Nanobody substitutions against a phosphoglycolate phosphatase

The target is phosphoglycolate phosphatase from Gammaproteobacteria: MQSSFSTPIASMLFDLDGTLVDTADDFAKVLDLMTSIAGLPAVPREAIHQTVSSGARALVELAFGIDSNAHDFKALHSTMLSLYGQQVAQTSARLYPAMDRLLSLLEERGIKWGIVTNKPEQYSIPLLRNLGLLERCQTLICPEHVTYTKPHPEPLLLACTQLGCAPEQSVYVGDHPRDITAGRDAGMHTIAAAYGYLPPSPPIAAWEADTIVADVEEIIQWLNSDSPRRHHN

Starting nanobody (numbered sequentially along the chain, like the target): QVQLQESGGGLVQAGGSLRLSCAASGITISSAALAWYRQTPGKQRERIAIILSGGSTDYVDSVKGRFTISRDDAKNTMYLQMNSLIPEDTAVYYCNLLTLRGGPIIEFWGRGTQVTVSS

Here is the predicted structure of the unmutated complex.
Amino acid sequence: MQSSFSTPIASMLFDLDGTLVDTADDFAKVLDLMTSIAGLPAVPREAIHQTVSSGARALVELAFGIDSNAHDFKALHSTMLSLYGQQVAQTSARLYPAMDRLLSLLEERGIKWGIVTNKPEQYSIPLLRNLGLLERCQTLICPEHVTYTKPHPEPLLLACTQLGCAPEQSVYVGDHPRDITAGRDAGMHTIAAAYGYLPPSPPIAAWEADTIVADVEEIIQWLNSDSPRRHHN
Amino acid sequence: QVQLQESGGGLVQAGGSLRLSCAASGITISSAALAWYRQTPGKQRERIAIILSGGSTDYVDSVKGRFTISRDDAKNTMYLQMNSLIPEDTAVYYCNLLTLRGGPIIEFWGRGTQVTVSS
Repeated sequence: MQSSFSTPIASMLFDLDGTLVDTADDFAKVLDLMTSIAGLPAVPREAIHQTVSSGARALVELAFGIDSNAHDFKALHSTMLSLYGQQVAQTSARLYPAMDRLLSLLEERGIKWGIVTNKPEQYSIPLLRNLGLLERCQTLICPEHVTYTKPHPEPLLLACTQLGCAPEQSVYVGDHPRDITAGRDAGMHTIAAAYGYLPPSPPIAAWEADTIVADVEEIIQWLNSDSPRRHHN
Repeated sequence: QVQLQESGGGLVQAGGSLRLSCAASGITISSAALAWYRQTPGKQRERIAIILSGGSTDYVDSVKGRFTISRDDAKNTMYLQMNSLIPEDTAVYYCNLLTLRGGPIIEFWGRGTQVTVSS
């Protein structure tokens, strides 16, 4: 489990959905509404969990049994996004267990933290406000802030610039191969969150993250480990 | 010409109960999702309860355990039973009907009914 970190940690950045916040219930409520109106069976929760990281388009395809070329796809996708915006305003999402304790630990140690997400700003801001996280978060990078989203490193590099931290002193935590690619290409230490919304493939061991954690408690243990070795660069 | 007509609002003392009704005309509710919203002055309208065509329900935390949404498809009517009312429940209550025809949401709204809970 343990990886050497070559310099003192200055920041920890998080993906939002499936890493910092357990957001699947909001998506499930939206899909339950849409399938009910359409006279279709509810989507199993497990299928939703495996699809969340693939985004709203994939969730529509899953729920309606269609692909993006179907006649109704554009309208259903737009409907899902509209309903999701309403749902997020009254979110049922929650921080993952132990996450508040991790964030408090970072704050106590002067380690800056923020969020880098492919989730649009219009959904991210109300979600974070409703969870009391918007004022605590020291940077929030959404797709609107960059030219290229994850897996491109640009949003992570922008977050580091905003925090005034070198990427080599920074950690990125995410639950998808794109997060690990983005973090590695940004020159950051990468933690794969096995507790999140993992795609069916590739297996997490193949993502080449520096560290894999089964829950947030393991991130806390990683931070508290005696003498993480600094790399000489 | 779809119309949703709320009734049953009014003034009630804290701890009391009210039952709101929403009668639909010009549309059949059996395949629709039905919801109650409420709005206090200066705030955005808030969905507080929803009932799906299959009977599944969901509530916001502030009303859970006190309010019960129900539907009677044969009477083309939905209801909100409101128990253990508190002054914070004072609002205009709106019924809402959602249906999906060829992809886009079609929403219909009632005119609203005032509920006032005195302390």

All the structures and binding effects described here are predicted by computation, and none has been measured.

1. The first mutant is S53→T in CDR2, where the binder's serine hydrogen bonds to the side chain and backbone of target S36. Predicted binding is improved over the starting design, and this mutant becomes the reference. T53 keeps those hydrogen bonds, while binder A33 loses its contact with target I37. The contacts do not explain the gain, though a β-branched side chain may hold the hydroxyl more steadily in place.

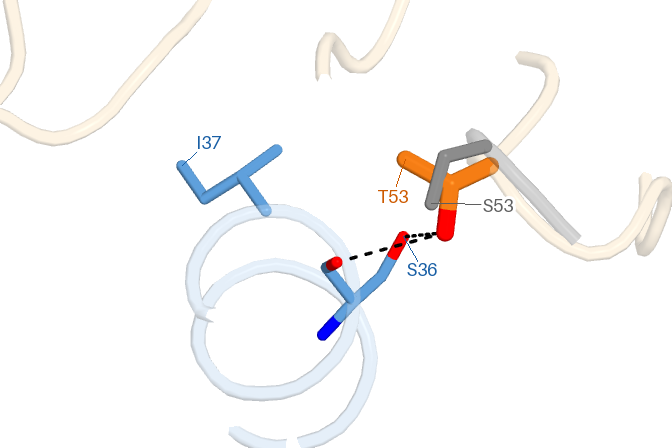
S53→T beside target S36 and I37, with the old side chain in gray, the new one in orange and the target's residues in blue. Only one of the repeated predictions is pictured each time, with dashes for its possible hydrogen bonds; some don't hold up in repeat predictions, and the text doesn't count them.

2. Next door, L52→M replaces a binder leucine that rests against D32, L33 and S36 on a target helix. The mutant scores far below the reference and is set aside. Methionine reaches the same residues, so the loss probably comes from how well it fits. Its flexible, unbranched chain may cover this patch less snugly and cost more to immobilize.

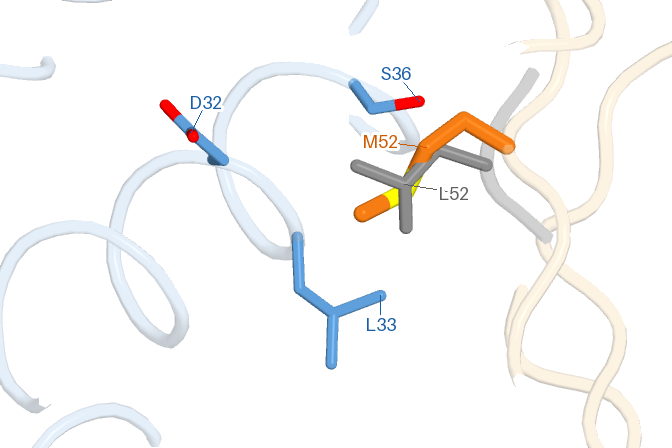
L52→M with target D32, L33 and S36.

3. In CDR3, L100→E puts a carboxylate where the binder's leucine lies against target I37 and A38. This is predicted to destabilize the complex severely, so leucine stays. E100 only grazes those residues, and the return of binder A33 to target I37 does not compensate. The likely problem is that a charged group gives up water near nonpolar side chains that offer it nothing in return.

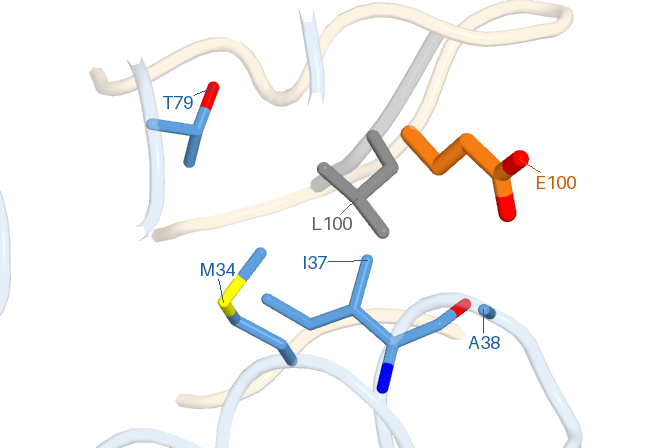
L100→E with target M34, I37, A38 and T79.

4. S31→R + I105→L changes two binder loops. S31 in CDR1 only brushes target I37, while I105 in CDR3 sits against target T79 and L83. Predicted binding is stronger, and both substitutions enter the reference. R31 remains at the edge of the interface. L105 keeps the L83 contact and now hydrogen bonds to T79 through its backbone, and binder P104 settles against target A75. This suggests a better seated CDR3, but neither substitution is tested alone, so the credit cannot be divided.

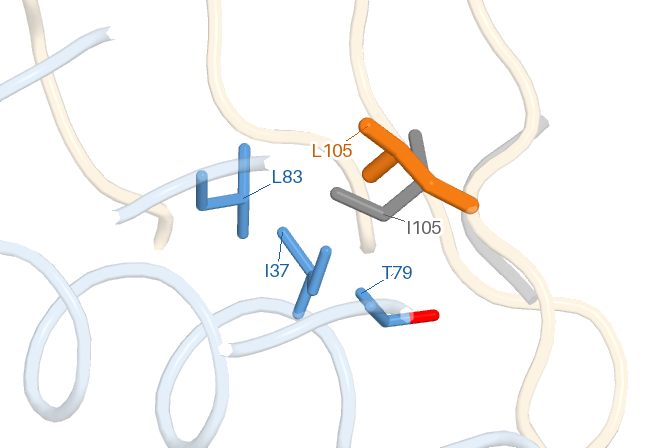
I105→L with target I37, T79 and L83.

5. G103→H adds a ring to a CDR3 glycine whose backbone hydrogen bonds to target T79. Predicted binding is much weaker, and the reference stands. H103 finds no lasting partner, and the backbone bonds to T79 from binder positions 103 and 105 disappear. So do the contact of binder P104 with target A75 and a salt bridge from binder D61 to target R94. The loop probably cannot accommodate this side chain without shifting.

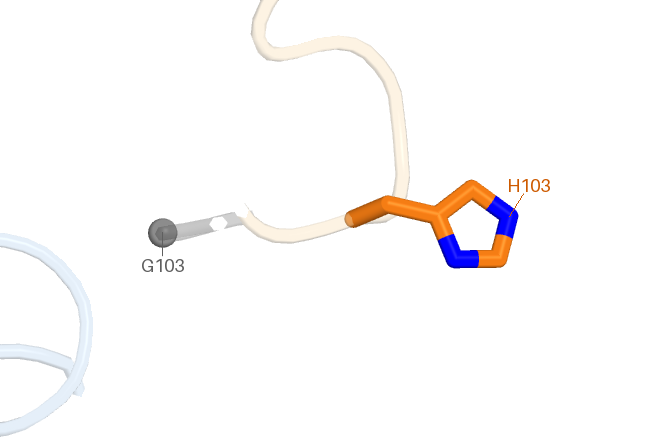
G103→H, with the old binder laid onto the new pose and no target residue near enough to draw.

6. With L52→I, the binder leucine touching target D32, L33 and S36 becomes its isomer. The result falls far below the reference and is dropped. I52 still meets L33 and S36 but misses D32, and binder L105 loses its backbone bond to target T79. Together with the methionine result, this suggests that position 52 depends on leucine's particular shape as well as its nonpolar character.

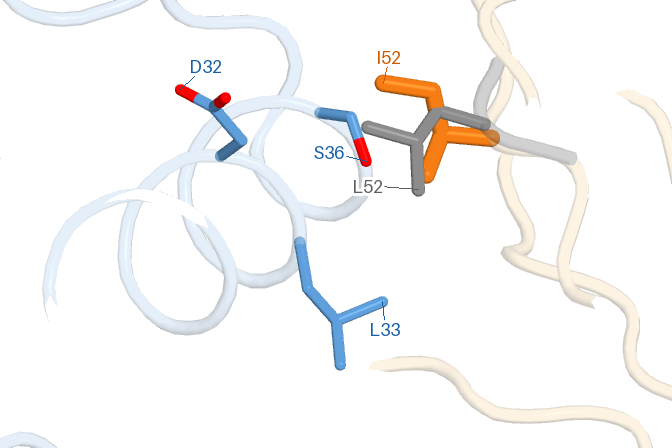
L52→I with target D32, L33 and S36.

7. G102→P places proline at a CDR3 glycine that has only a glancing contact with target D72. Predicted binding is sharply reduced, so glycine is retained. P102 makes no steady contact, binder G103 and L105 lose their backbone bonds to target T79, and binder P104 leaves target A75. Proline restricts backbone angles, which plausibly forces the neighboring residues out of their binding conformation.

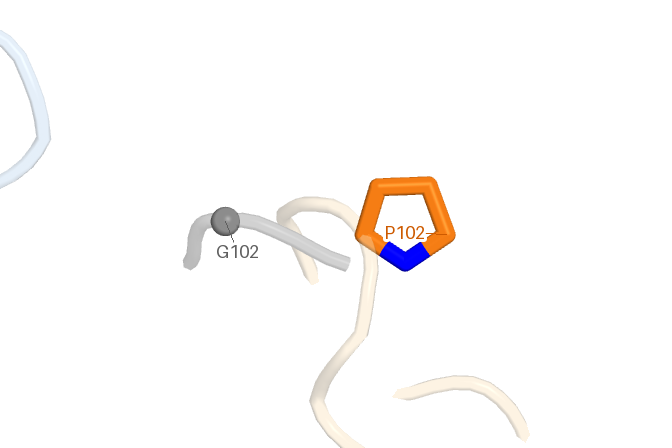
G102→P, with the old binder overlaid on the new pose and no target residue within drawing range.

8. The pair T53→S + T99→G restores the original CDR2 serine and removes a CDR3 side chain. In the current reference, T53 hydrogen bonds to the backbone of target S36 and leans on target I37, which T99 scarcely reaches. The pair is predicted to destabilize the complex and is not kept. S53 hydrogen bonds to S36 but lacks the I37 contact, and G99 remains marginal. Losing threonine's methyl group would fit the first mutant's result, although glycine at 99 could also loosen CDR3.

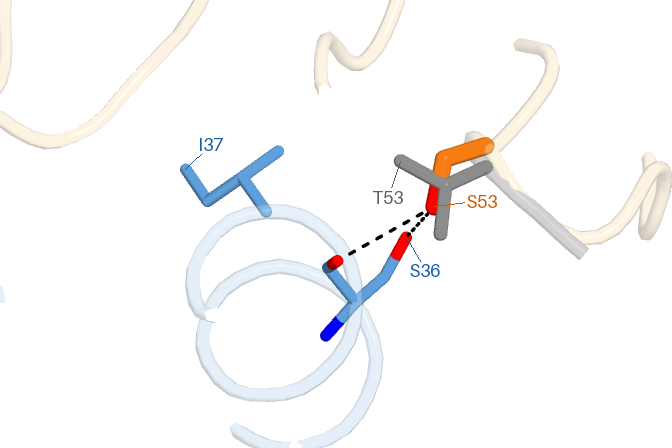
T53→S with target S36 and I37.

9. G103→R brings a long, positive side chain to the binder glycine that bonds to target T79. It scores far below the reference, which stays as it is. R103 forms a salt bridge with target D72, but its backbone bond to T79 is gone. An exposed charge pair is apparently poor compensation for the loop geometry that glycine allows.

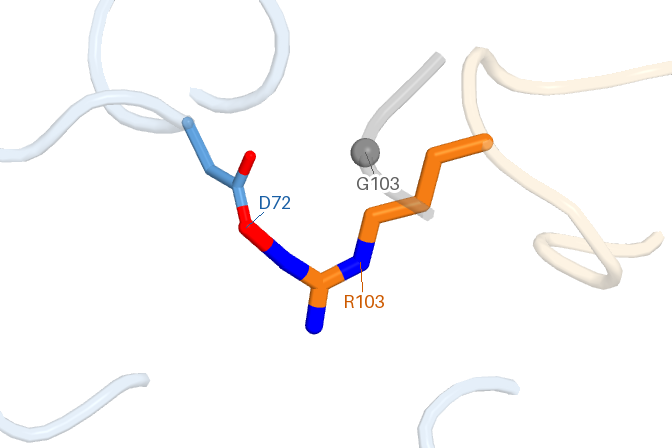
G103→R with target D72, the old binder laid onto the new pose.

10. In CDR1, S30→R alters a binder serine with no consistent target contact. Predicted binding is essentially unchanged, and the substitution is not carried forward. Arginine finds no partner either, so this position probably faces solvent. The salt bridge between binder D61 and target R94 drops out, which suggests that it contributes little.

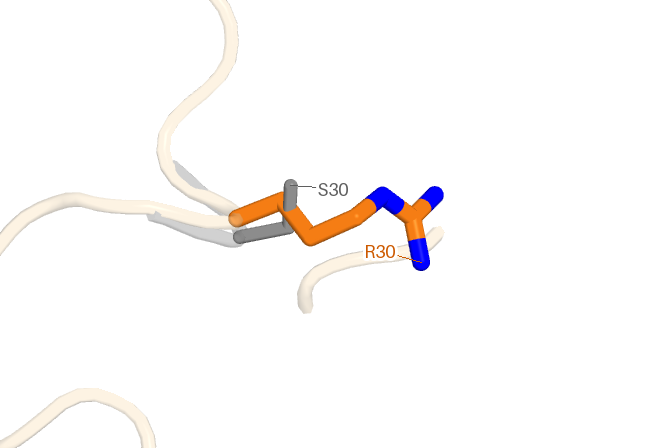
S30→R, with no target residue close enough to draw.

11. A32→K + G103→I combines a change at binder A32, which lightly touches target I37, with another replacement of the glycine bonded to target T79. Predicted binding is far weaker, and neither substitution is kept. K32 stays peripheral, while I103 lies against target D72, A75 and L76. However, the backbone bonds to T79 vanish, binder P104 leaves A75, and binder L98 loses contact with target L33. The other G103 mutants make isoleucine the likelier cause, but lysine may contribute.

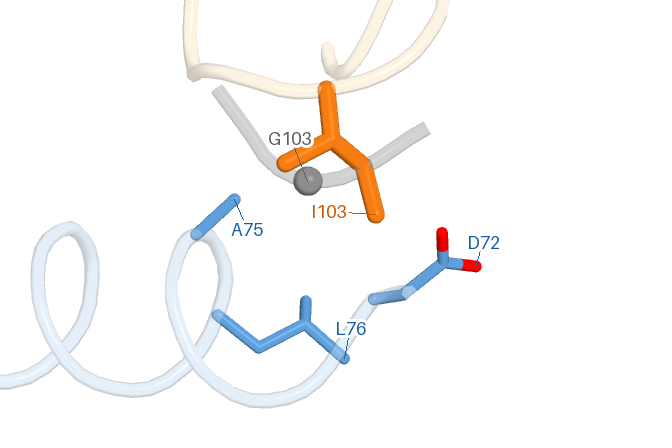
G103→I with target D72, A75 and L76.

12. G103→S puts a small polar side chain on the same binder glycine, whose contact is the backbone bond to target T79. Predicted binding is reduced, though less than with the larger replacements, and glycine stays. S103 has no stable contact, and binder L105 loses its hold on target T79 and L83. A new hydrogen bond from binder framework E46 to target Q90 does not make up for this. Even serine seems too much for a turn that may need glycine's small size or backbone freedom.

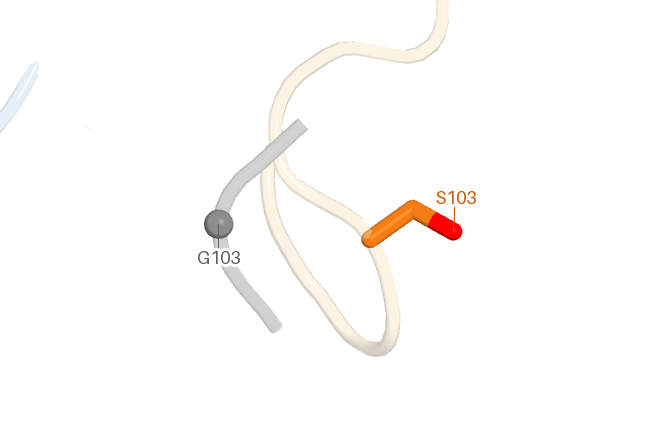
G103→S, with the old binder superimposed on the new pose and no target residue near enough to show.

13. T53→I swaps the hydroxyl for a nonpolar group at the binder residue that bonds to the backbone of target S36 and touches I37. The mutant scores about level with the reference, so threonine is kept. I53 rests against both target residues and hydrogen bonds to S36 through its own backbone. Extra packing may offset the missing hydroxyl, and β-branching could be the useful feature the two residues share. Binder L98 also loses its contact with target L33.

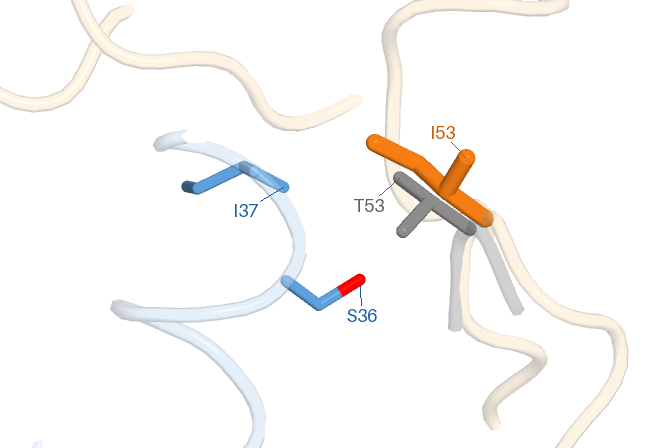
T53→I with target S36 and I37.

14. L98→M changes a CDR3 leucine that contacts target L33. It is predicted to stabilize the complex and joins the reference. M98 has the same partner, so the contacts alone do not account for the gain. Methionine's flexibility may let it fit L33 more closely from here, even though the same substitution is costly at binder position 52.

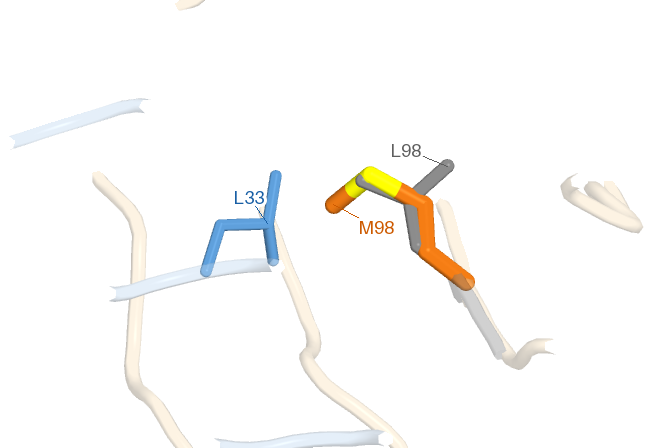
L98→M with target L33.

15. G102→S gives a small side chain to a CDR3 glycine that now skims target D72 and L76. Predicted binding is about the same, and the reference keeps glycine. S102 makes only faint contact with target D72 and A75. Unlike proline, serine probably leaves the backbone enough freedom to present the next residues to the target.

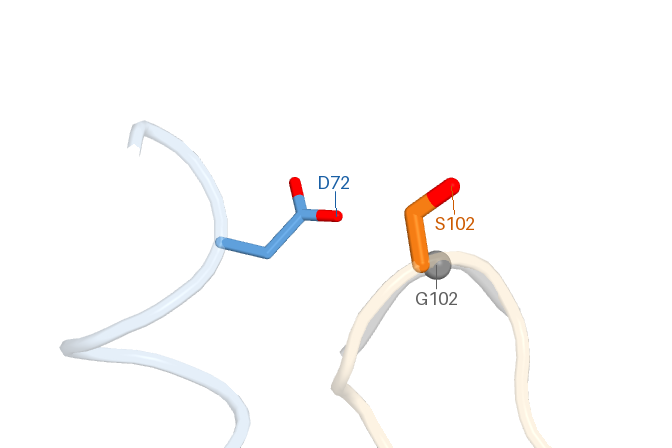
G102→S with target D72.

The best design overall is mutant 14, which carries S31→R + S53→T + L98→M + I105→L. It scores far above the starting nanobody, and its interface is predicted with confidence.

Final sequence: QVQLQESGGGLVQAGGSLRLSCAASGITISRAALAWYRQTPGKQRERIAIILTGGSTDYVDSVKGRFTISRDDAKNTMYLQMNSLIPEDTAVYYCNLMTLRGGPLIEFWGRGTQVTVSS

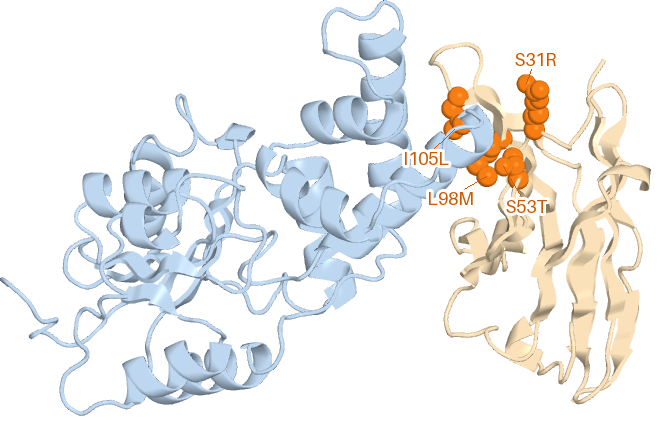
The whole final complex, with the target in pale blue, the binder in pale orange and the side chains that differ from the start as orange spheres.

Against this target, the predictions favor well-fitted nonpolar side chains along the helical stretch from D32 to A38. Binder I50, L52 and M98 gather around target L33, and binder L100 covers target I37 and A38. Leucine is strongly preferred to methionine or isoleucine at 52, whereas methionine is preferred to leucine at 98. Binder position 53 favors a β-branched residue, threonine or isoleucine, that meets target S36 and I37. In the final model, binder D58 also forms a salt bridge with target K29, and binder E46 and R47 meet target Q90, though these positions and I50 are never varied.

On the target helix bearing A75, T79 and L83, the predictions favor preserving the shape of CDR3. That means glycine at binder 103, backbone hydrogen bonds from 103 and 105 to target T79, binder P104 against target A75, and a nonpolar side chain such as leucine at 105 against target L83. They argue against a negative charge at binder 100, proline at 102 and every replacement tried at 103, even those that add contacts. Arginine at 30 and serine at 102 are tolerated but bring no predicted gain.